Biochemist: How does a binder grip a site made mostly of loops, with hydrophobic side chains, exposed backbone and little charge? The target is 2-iminobutanoate/2-iminopropanoate deaminase from Novispirillum itersonii: MRKNIVVNNGPNAAGHFSHAVVANGLVFVSGQIGMVPGTTTIPDNFAEQVRQCIRNMENILKQAGCDLSDIIKVNTYLSDATRFNEYNEVYKEFFSANAPARTTCAAGLIGVWIEMDCIALLPETAA

The starting binder is a 64-residue helical minibinder: SPRVDEMMRRFKEIMKTGDVPAARQLVKEIIAALKALENDNTPQAEADKAALEGMLLKLVGRNQ

In silico complex, binder last:
């Protein structure tokens, strides 16, 4: 059964897409940028923008009933591929054990250094 | 204000054309303008901030 998740503190909350879609035990999270929830502030420090991006994904996952540890795939888009090592150091703060499958590539992003999306597997309830 | 009105004209053209370099430049200008107005609570400044914030959200929303 399909369920749409919409979070009211983000851009386009009522636009052309959901913040997440839940189907068949999987959570598909739309691309997140590092904008501070409830504001239009985007951190002007690369590492802080990455952290905020990951926390924005975490917020959506929690509303879907799961957490960062339930992520099985991460897709990351960087406006500047030379920052991969900086990105990876922050990434390790959040994804160290049982790290998800990952793709990272350069992209022509507007006004941000990073966008991320993910797929998570909802935890099973006690059988 | 006349400055924000000109930014709005540029914004509308960018949304029609999809000009990514122009979008990136306008985002920089919007962020600078919001910072310049951050402590100004006059009705004109509040209207300008709302317009600037609306444009910013739509420009960065194009990443999605």
């Amino acid at each position: 059964m399909r369920k749409n998740i919409v979070v009211n503190n983000g851009p386009n909350a009522a636009g052309h897409f959901s913040h997440a879609v839940v189907a068949n035990g999987l959570v598909f999270v739309s691309g997140q940028i590092g904008m501070v929830p409830g504001t239009t502030t985007i951190p002007d420090n690369f590492a802080e923008q990455v952290r905020q991006c990951i926390r924005n994904m975490e917020n959506i996952l929690k509303q879907a009933g799961c957490d960062l540890s339930d992520i099985i795939k991460v897709n990351t888009y960087l406006s500047d591929a030379t920052r991969f090592n900086e990105y990876n150091e922050v990434y390790k703060e959040f994804f160290s054990a049982n790290a998800p499958a990952r793709t990272t590539c350069a992209a022509g992003l507007i006004g941000v250094w990073i966008e991320m999306d993910c797929i998570a597997l909802l935890p099973e309830t006690a059988a | 204000s006349p400055r924000v009105d000109e930014m709005m004209r540029r914004f509308k053209e960018i949304m029609k054309t999809g000009d990514v370099p122009a979008a990136r430049q306008l985002v920089k200008e919007i962020i600078a303008a919001l910072k310049a107005l951050e402590n100004d609570n006059t009705p004109q400044a509040e209207a300008d901030k709302a317009a600037l914030e609306g444009m910013l959200l739509k420009l960065v929303g194009r990443n999605q």

Structural biologist: Its second and third helices and its tail face the target. Structures and binding effects alike are computed, not measured. Each design is made from, and compared with, the baseline, meaning the best design so far.

Biochemist: What about changing the binder's alanine 23 to methionine and arginine 24 to leucine?

Structural biologist: In the second helix, Ala23 touches target Ile110, while Arg24 lies against target Gly108 and hydrogen-bonds to the Leu109 backbone. Predicted binding is greatly reduced, and no reliable pose emerges. Leucine's side chain cannot make that hydrogen bond, a possible cause.

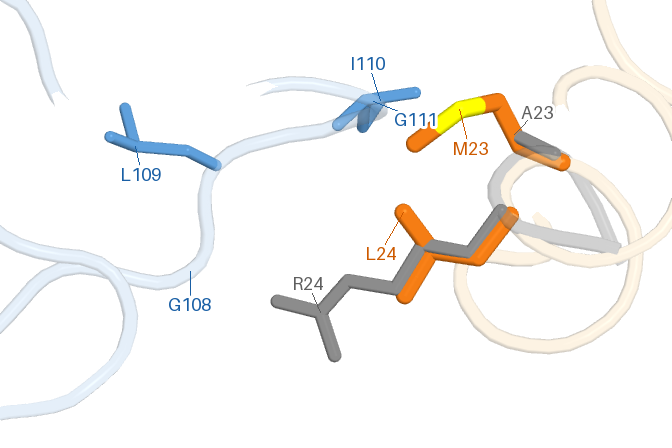
Arginine 24 to leucine and alanine 23 to methionine, overlaid on the baseline pose near Gly108 to Gly111, with old side chains gray, new ones orange and target residues blue. Only one of the repeated predictions is pictured each time, with dashes for its possible hydrogen bonds; some don't hold up in repeat predictions, and the text doesn't count them.

Biochemist: And arginine 24 to valine, with glutamate 53 to tyrosine?

Structural biologist: Arg24 has its backbone bond, and Glu53, in the third helix, rests on target Thr40. Again predicted binding is sharply reduced, leaving the placement uncertain. Valine also lacks a side-chain donor, though tyrosine may contribute.

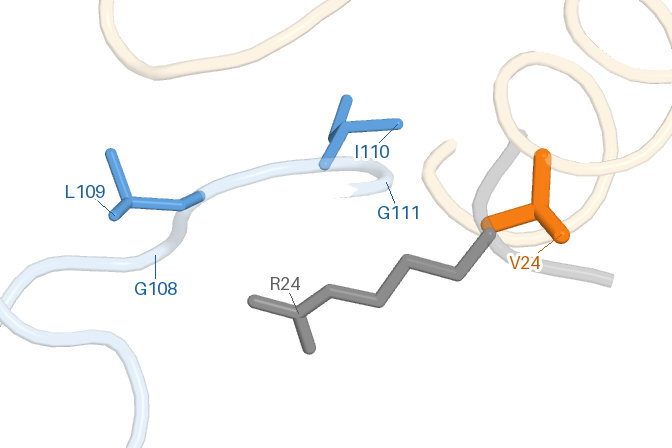
Arginine 24 to valine, beside target Gly108 to Gly111.

Biochemist: Suppose we change alanine 23 to methionine, leucine 57 to tyrosine and arginine 62 to valine?

Structural biologist: Ala23 meets target Ile110 and Arg62 grazes it; Leu57, in the third helix, covers target Met35 and Thr40. Predicted binding is essentially unchanged, so the baseline stays. Met23 and Tyr57 keep the same partners, and Val62 settles against Ile110. Methionine seems tolerable here, casting suspicion on the earlier Leu24.

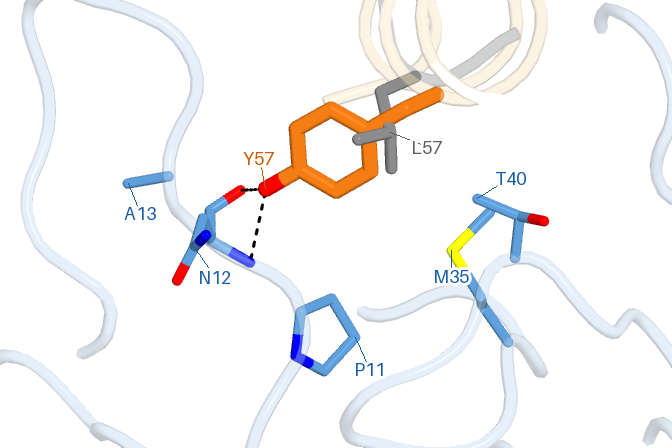
Leucine 57 to tyrosine, near target Pro11, Met35 and Thr40.

Biochemist: How about leucine 59 to lysine and glutamine 64 to arginine?

Structural biologist: Leu59 brushes target Ile110. Gln64, the binder's tail, lies against target Phe17 and hydrogen-bonds to the Gly31 backbone. The pair leaves predicted binding much reduced, without a dependable pose. Added positive charge may suit this largely uncharged surface poorly.

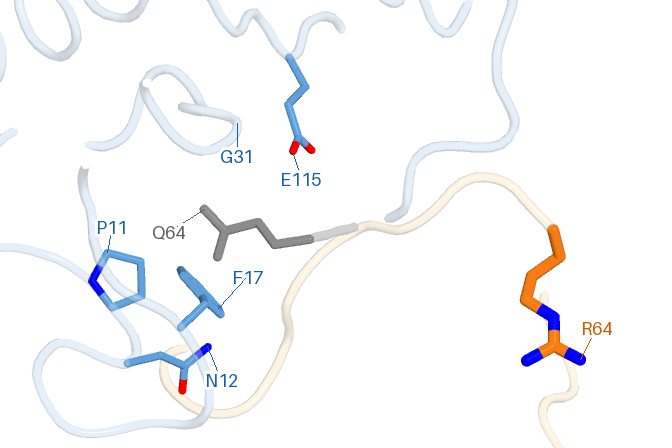
Glutamine 64 to arginine, overlaid on the baseline pose near target Phe17, Gly31 and Glu115.

Biochemist: What happens with valine 27 to arginine and asparagine 63 to leucine?

Structural biologist: Val27 touches target Gly111. Asn63 sits against target Leu109 and Ile110, hydrogen-bonding to the latter's backbone. Predicted binding is heavily reduced, and the binder cannot be placed reliably. Leucine lacks the amide, and arginine may crowd the loop.

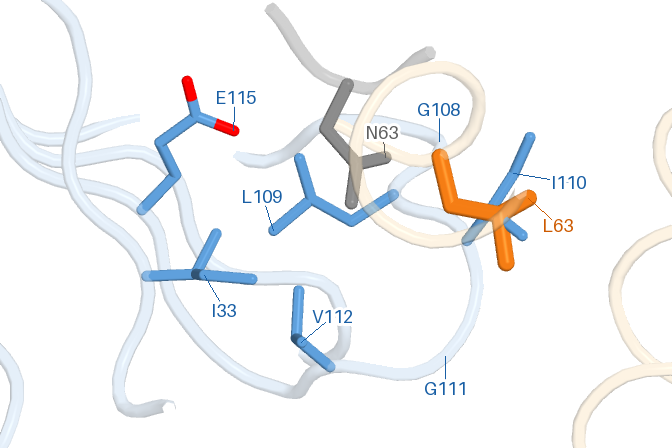
Asparagine 63 to leucine, overlaid on the baseline pose near target Leu109 and Ile110.

Biochemist: And arginine 24 to isoleucine, with leucine 57 to phenylalanine?

Structural biologist: Arg24 bonds to the target's Leu109 backbone; Leu57 contacts its Met35 and Thr40. The result is reduced predicted binding and an uncertain pose. Since an aromatic ring at 57 appears tolerable, I suspect the loss of the donor at 24.

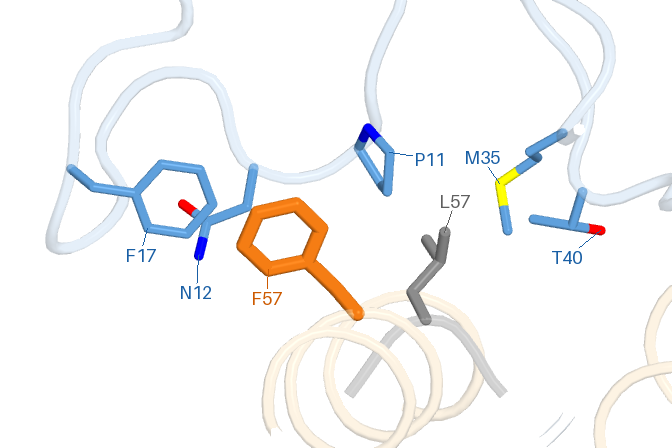
Leucine 57 to phenylalanine, near target Met35 and Thr40.

Biochemist: What of arginine 24 to glutamine, with arginine 62 to methionine?

Structural biologist: Arg24 meets target Gly108 and Leu109, while Arg62 only skims Ile110. Predicted binding is improved, and this becomes the baseline. Gln24 keeps the Leu109 backbone bond, and both new side chains lie against Ile110. A neutral donor and a flexible hydrophobe plausibly suit this loop, though their contributions cannot be separated.

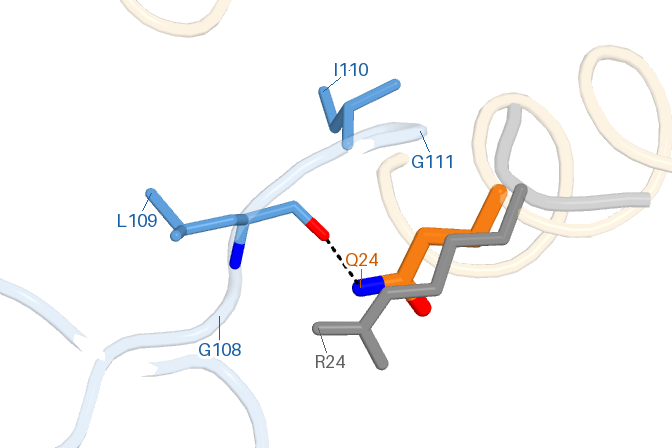
Arginine 24 to glutamine, beside target Leu109 and Ile110.

Biochemist: Then valine 20 to glutamate, glutamine 24 to threonine and glutamate 53 to tryptophan?

Structural biologist: Val20 and Gln24 flank target Ile110, Gln24 bonds to Leu109, and Glu53 touches Thr40. Predicted binding is greatly reduced, with no trustworthy pose. Threonine may be too short to reach the backbone, and glutamate brings charge to a hydrophobic contact.

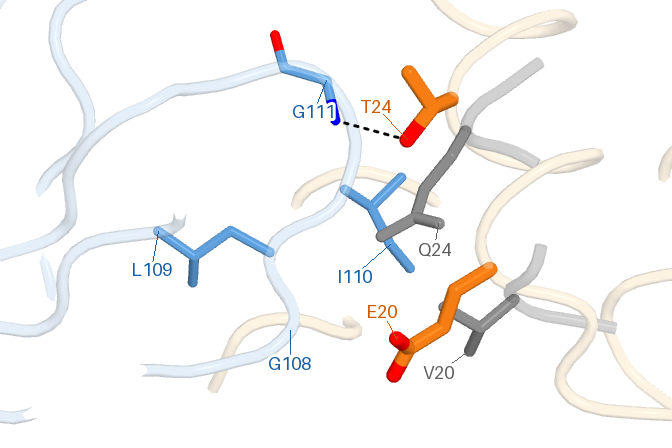
Glutamine 24 to threonine and valine 20 to glutamate, near target Gly108 to Gly111.

Biochemist: How do valine 20 to tyrosine and glutamate 53 to glutamine fare?

Structural biologist: The old residues touch target Ile110 and Thr40, respectively. Predicted binding is reduced. Yet both contacts survive, and Tyr20 adds a hydrogen bond to the target's Gly108 backbone, so the contacts don't explain it.

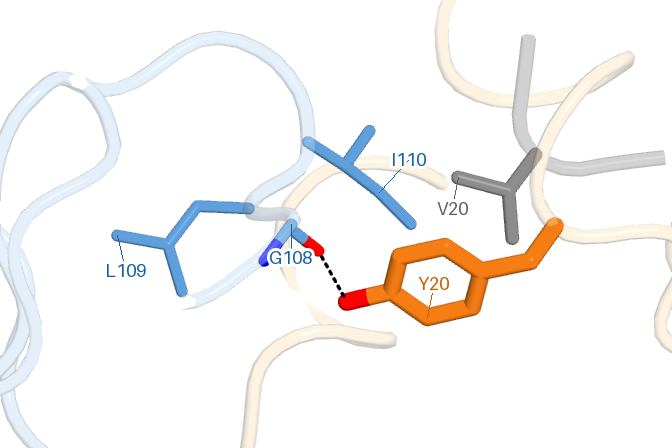
Valine 20 to tyrosine, beside target Gly108 and Ile110.

Biochemist: What about leucine 56 to isoleucine and valine 60 to isoleucine?

Structural biologist: Both sit in the third helix, Leu56 against target Thr40 and Val60 against Ile33. These conservative substitutions give reduced predicted binding. Ile56 makes no lasting contact, and Ile60 trades Ile33 for target Met35, suggesting that shape matters as well as hydrophobicity.

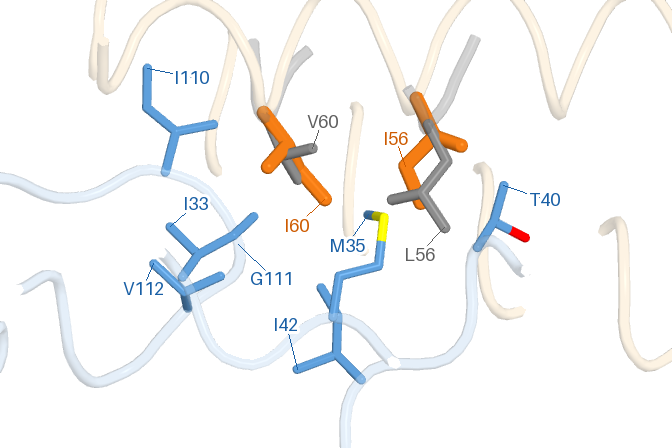
Valine 60 and leucine 56 to isoleucine, near target Ile33, Met35 and Thr40.

Biochemist: And valine 27 to alanine, with glutamate 46 to isoleucine?

Structural biologist: Val27 meets target Gly111; Glu46 has no consistent partner. Here predicted binding is improved, and both substitutions enter the baseline. Ala27 only grazes target Ile110 and Gly111, Ile46 stays out of contact, and binder Ile31 now reaches Gly111. A smaller residue may let the helix settle closer, though an indirect effect of Ile46 is possible.

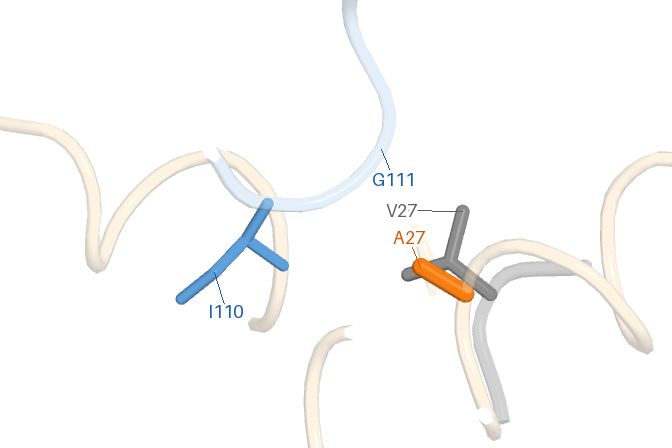
Valine 27 to alanine, beside target Ile110 and Gly111.

Biochemist: Suppose we combine valine 20 to proline, alanine 23 to methionine and leucine 57 to lysine?

Structural biologist: Val20 and Ala23 touch target Ile110, and Leu57 now spans target Pro11, Met35 and Thr40. Predicted binding is strongly reduced. Met23 keeps Ile110 and binder Val60 gains Gly111, but Pro20 loses contact and Lys57 retains only Thr40. Thinner hydrophobic packing is the likely cost.

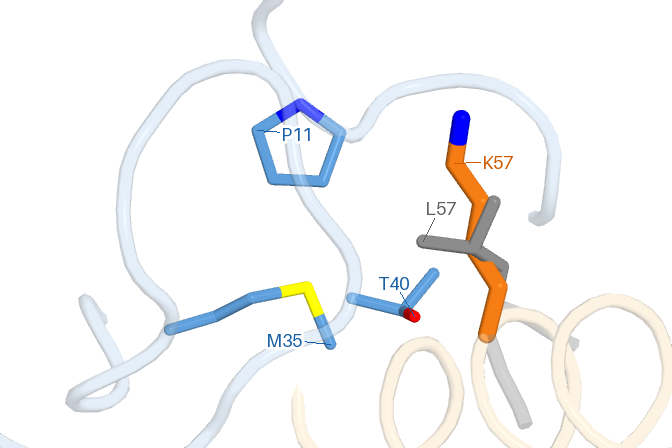
Leucine 57 to lysine, near target Pro11, Met35 and Thr40.

Biochemist: What about glutamate 53 to aspartate and leucine 57 to valine?

Structural biologist: Both touch target Thr40, and Leu57 also reaches Pro11 and Met35. Predicted binding comes out reduced, although Asp53 adds a hydrogen bond to Thr40 and binder Val60 gains target Ile42, Gly111 and Val112. Val57 loses Pro11, so its shorter reach may be responsible.

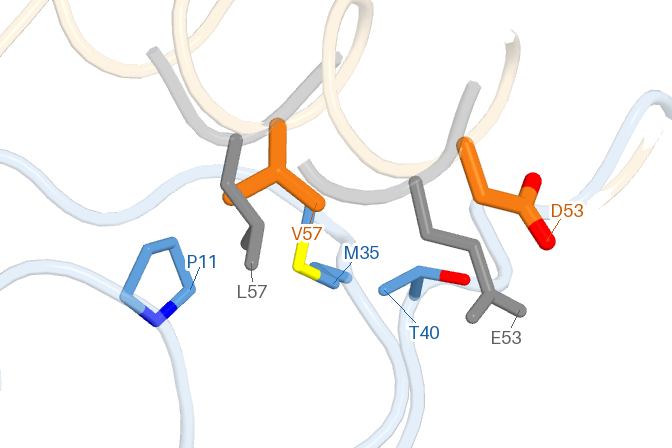
Leucine 57 to valine and glutamate 53 to aspartate, near target Pro11, Met35 and Thr40.

Biochemist: And isoleucine 31 to leucine, with asparagine 63 to histidine?

Structural biologist: Ile31, in the second helix, touches target Gly111; Asn63 meets Leu109 and bonds to the Ile110 backbone. Predicted binding is reduced. Leu31 keeps its contact and binder Gln64 gains a hydrogen bond to target Glu115, but His63 holds only Leu109. The missing backbone bond probably matters.

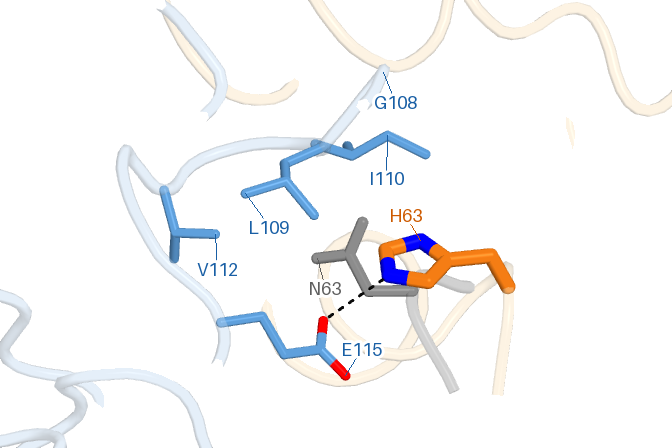
Asparagine 63 to histidine, near target Leu109, Ile110 and Glu115.

Biochemist: How about isoleucine 31 to glutamine, glutamate 53 to aspartate and valine 60 to phenylalanine?

Structural biologist: Ile31 touches target Gly111, Glu53 touches Thr40, and Val60 now contacts Pro11 and Ile33. With these, predicted binding is improved, and all three join the baseline. Gln31 hydrogen-bonds to the Gly111 backbone and Asp53 to Thr40. Phe60 keeps valine's partners and adds target Met35, Thr40, Ile42, Gly111 and Val112. The ring seems to fill a hollow between loops, but no substitution is isolated.

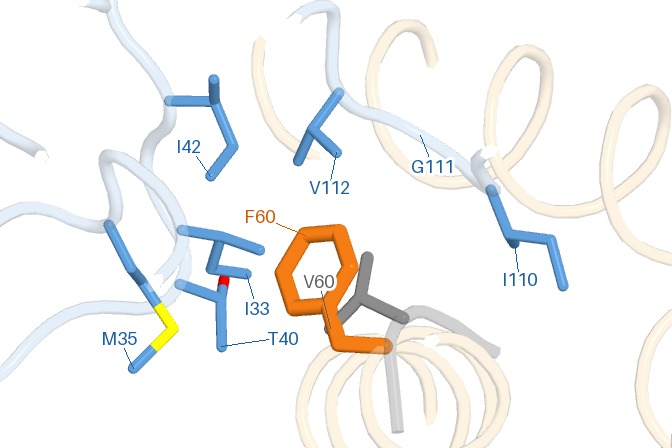
Valine 60 to phenylalanine, among target Ile33, Met35, Ile42 and Val112.

Biochemist: Then phenylalanine 60 to methionine and glutamine 64 to leucine?

Structural biologist: Phe60 occupies that hollow, while Gln64 meets target Phe17 and the Gly31 backbone. Predicted binding is sharply reduced. Met60 reaches only target Ile33, Met35 and Ile42, and Leu64 keeps Phe17 without the hydrogen bond. A new salt bridge from binder Lys35 to target Asp44 apparently cannot compensate.

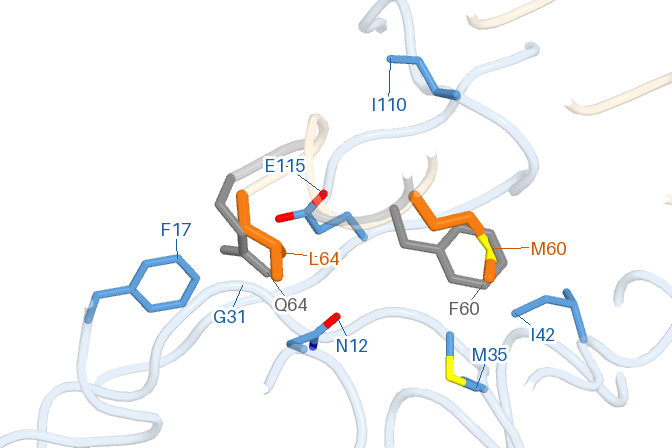
Phenylalanine 60 to methionine and glutamine 64 to leucine, near target Phe17, Gly31, Met35 and Ile42.

Biochemist: What of glutamine 31 to serine and asparagine 63 to lysine?

Structural biologist: These amides bond to the target backbone at Gly111 and Ile110, respectively. Replacing them leaves predicted binding greatly reduced. Ser31 loses contact and Lys63 merely grazes target Glu115. Binder Phe60 also loses Thr40, and Gln64 its Gly31 bond, suggesting that the amides help position their neighbours.

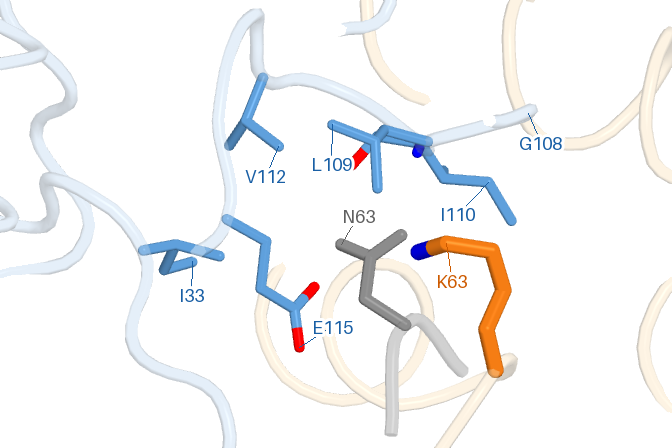
Asparagine 63 to lysine, near target Leu109, Ile110 and Glu115.

Biochemist: And leucine 56, leucine 59 and glutamine 64, each to tyrosine?

Structural biologist: Leu56 now just brushes target Thr40, Leu59 brushes Ile110, and Gln64 meets Phe17 and bonds to Gly31. Predicted binding is much reduced, and no convincing pose remains. The rings may crowd the interface or disturb the binder's own packing.

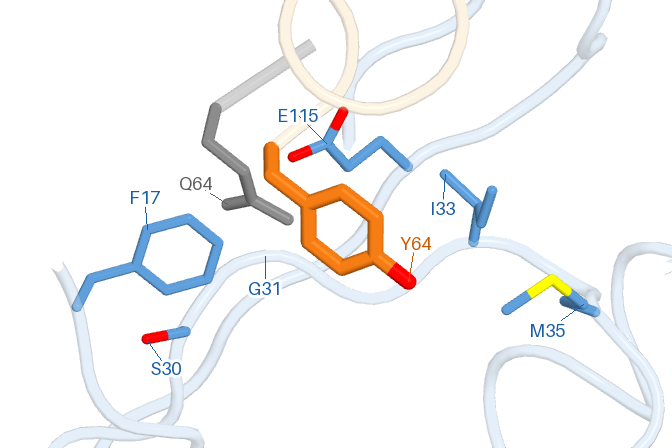
Glutamine 64 to tyrosine, near target Phe17 and Gly31.

Biochemist: What about leucine 34 to glutamate and glutamine 64 to proline?

Structural biologist: Leu34, in the second helix, skims target Thr40; Gln64 holds Phe17 and Gly31. Predicted binding is heavily reduced. Glu34 gains a hydrogen bond to Thr40, but Pro64 abandons both partners for target Leu109. Losing the tail's anchor is the probable cause, though glutamate may contribute.

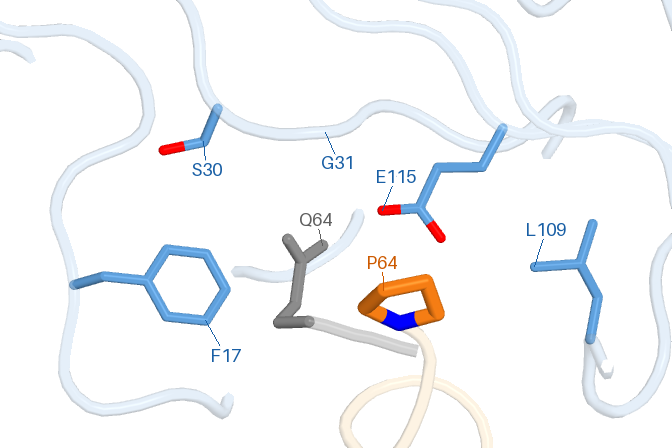
Glutamine 64 to proline, near target Phe17, Gly31 and Leu109.

Biochemist: Which design comes out best overall?

Structural biologist: The one carrying Gln24, Ala27, Gln31, Ile46, Asp53, Phe60 and Met62. Its predicted binding is greatly improved over the start, with a confidently modelled interface. Its sequence is: SPRVDEMMRRFKEIMKTGDVPAAQQLAKEIQAALKALENDNTPQAIADKAALDGMLLKLFGMNQ

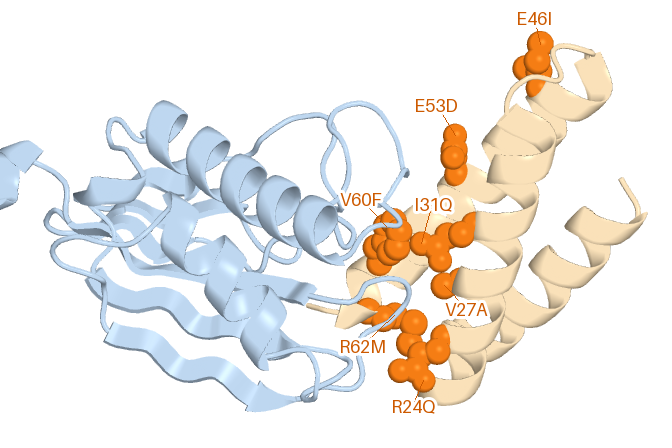
The final complex, with the target pale blue, the binder pale orange and side chains that differ from the start as orange spheres.

Biochemist: So what does this target want from a binder?

Structural biologist: The predictions favor hydrophobic packing framed by neutral amides that bond to exposed backbone. Binder Gln24, Gln31, Asn63 and Gln64 pair with target Leu109, Gly111, Ile110 and Gly31, respectively. An aromatic ring at 60 fills the hollow around target Ile33, Met35, Ile42 and Val112, with leucine at 57 covering Met35 and aspartate at 53 bonding to Thr40. Binder Val20, Ala23 and Met62 surround target Ile110, and position 27 stays small.

They disfavor hydrophobic or short replacements at 24, giving up the amides at 63 and 64, and charged or shortened residues in place of Val20 or Leu57. Because the substitutions come in groups, these preferences are inferences, and a new hydrogen bond alone is no guarantee of better predicted binding.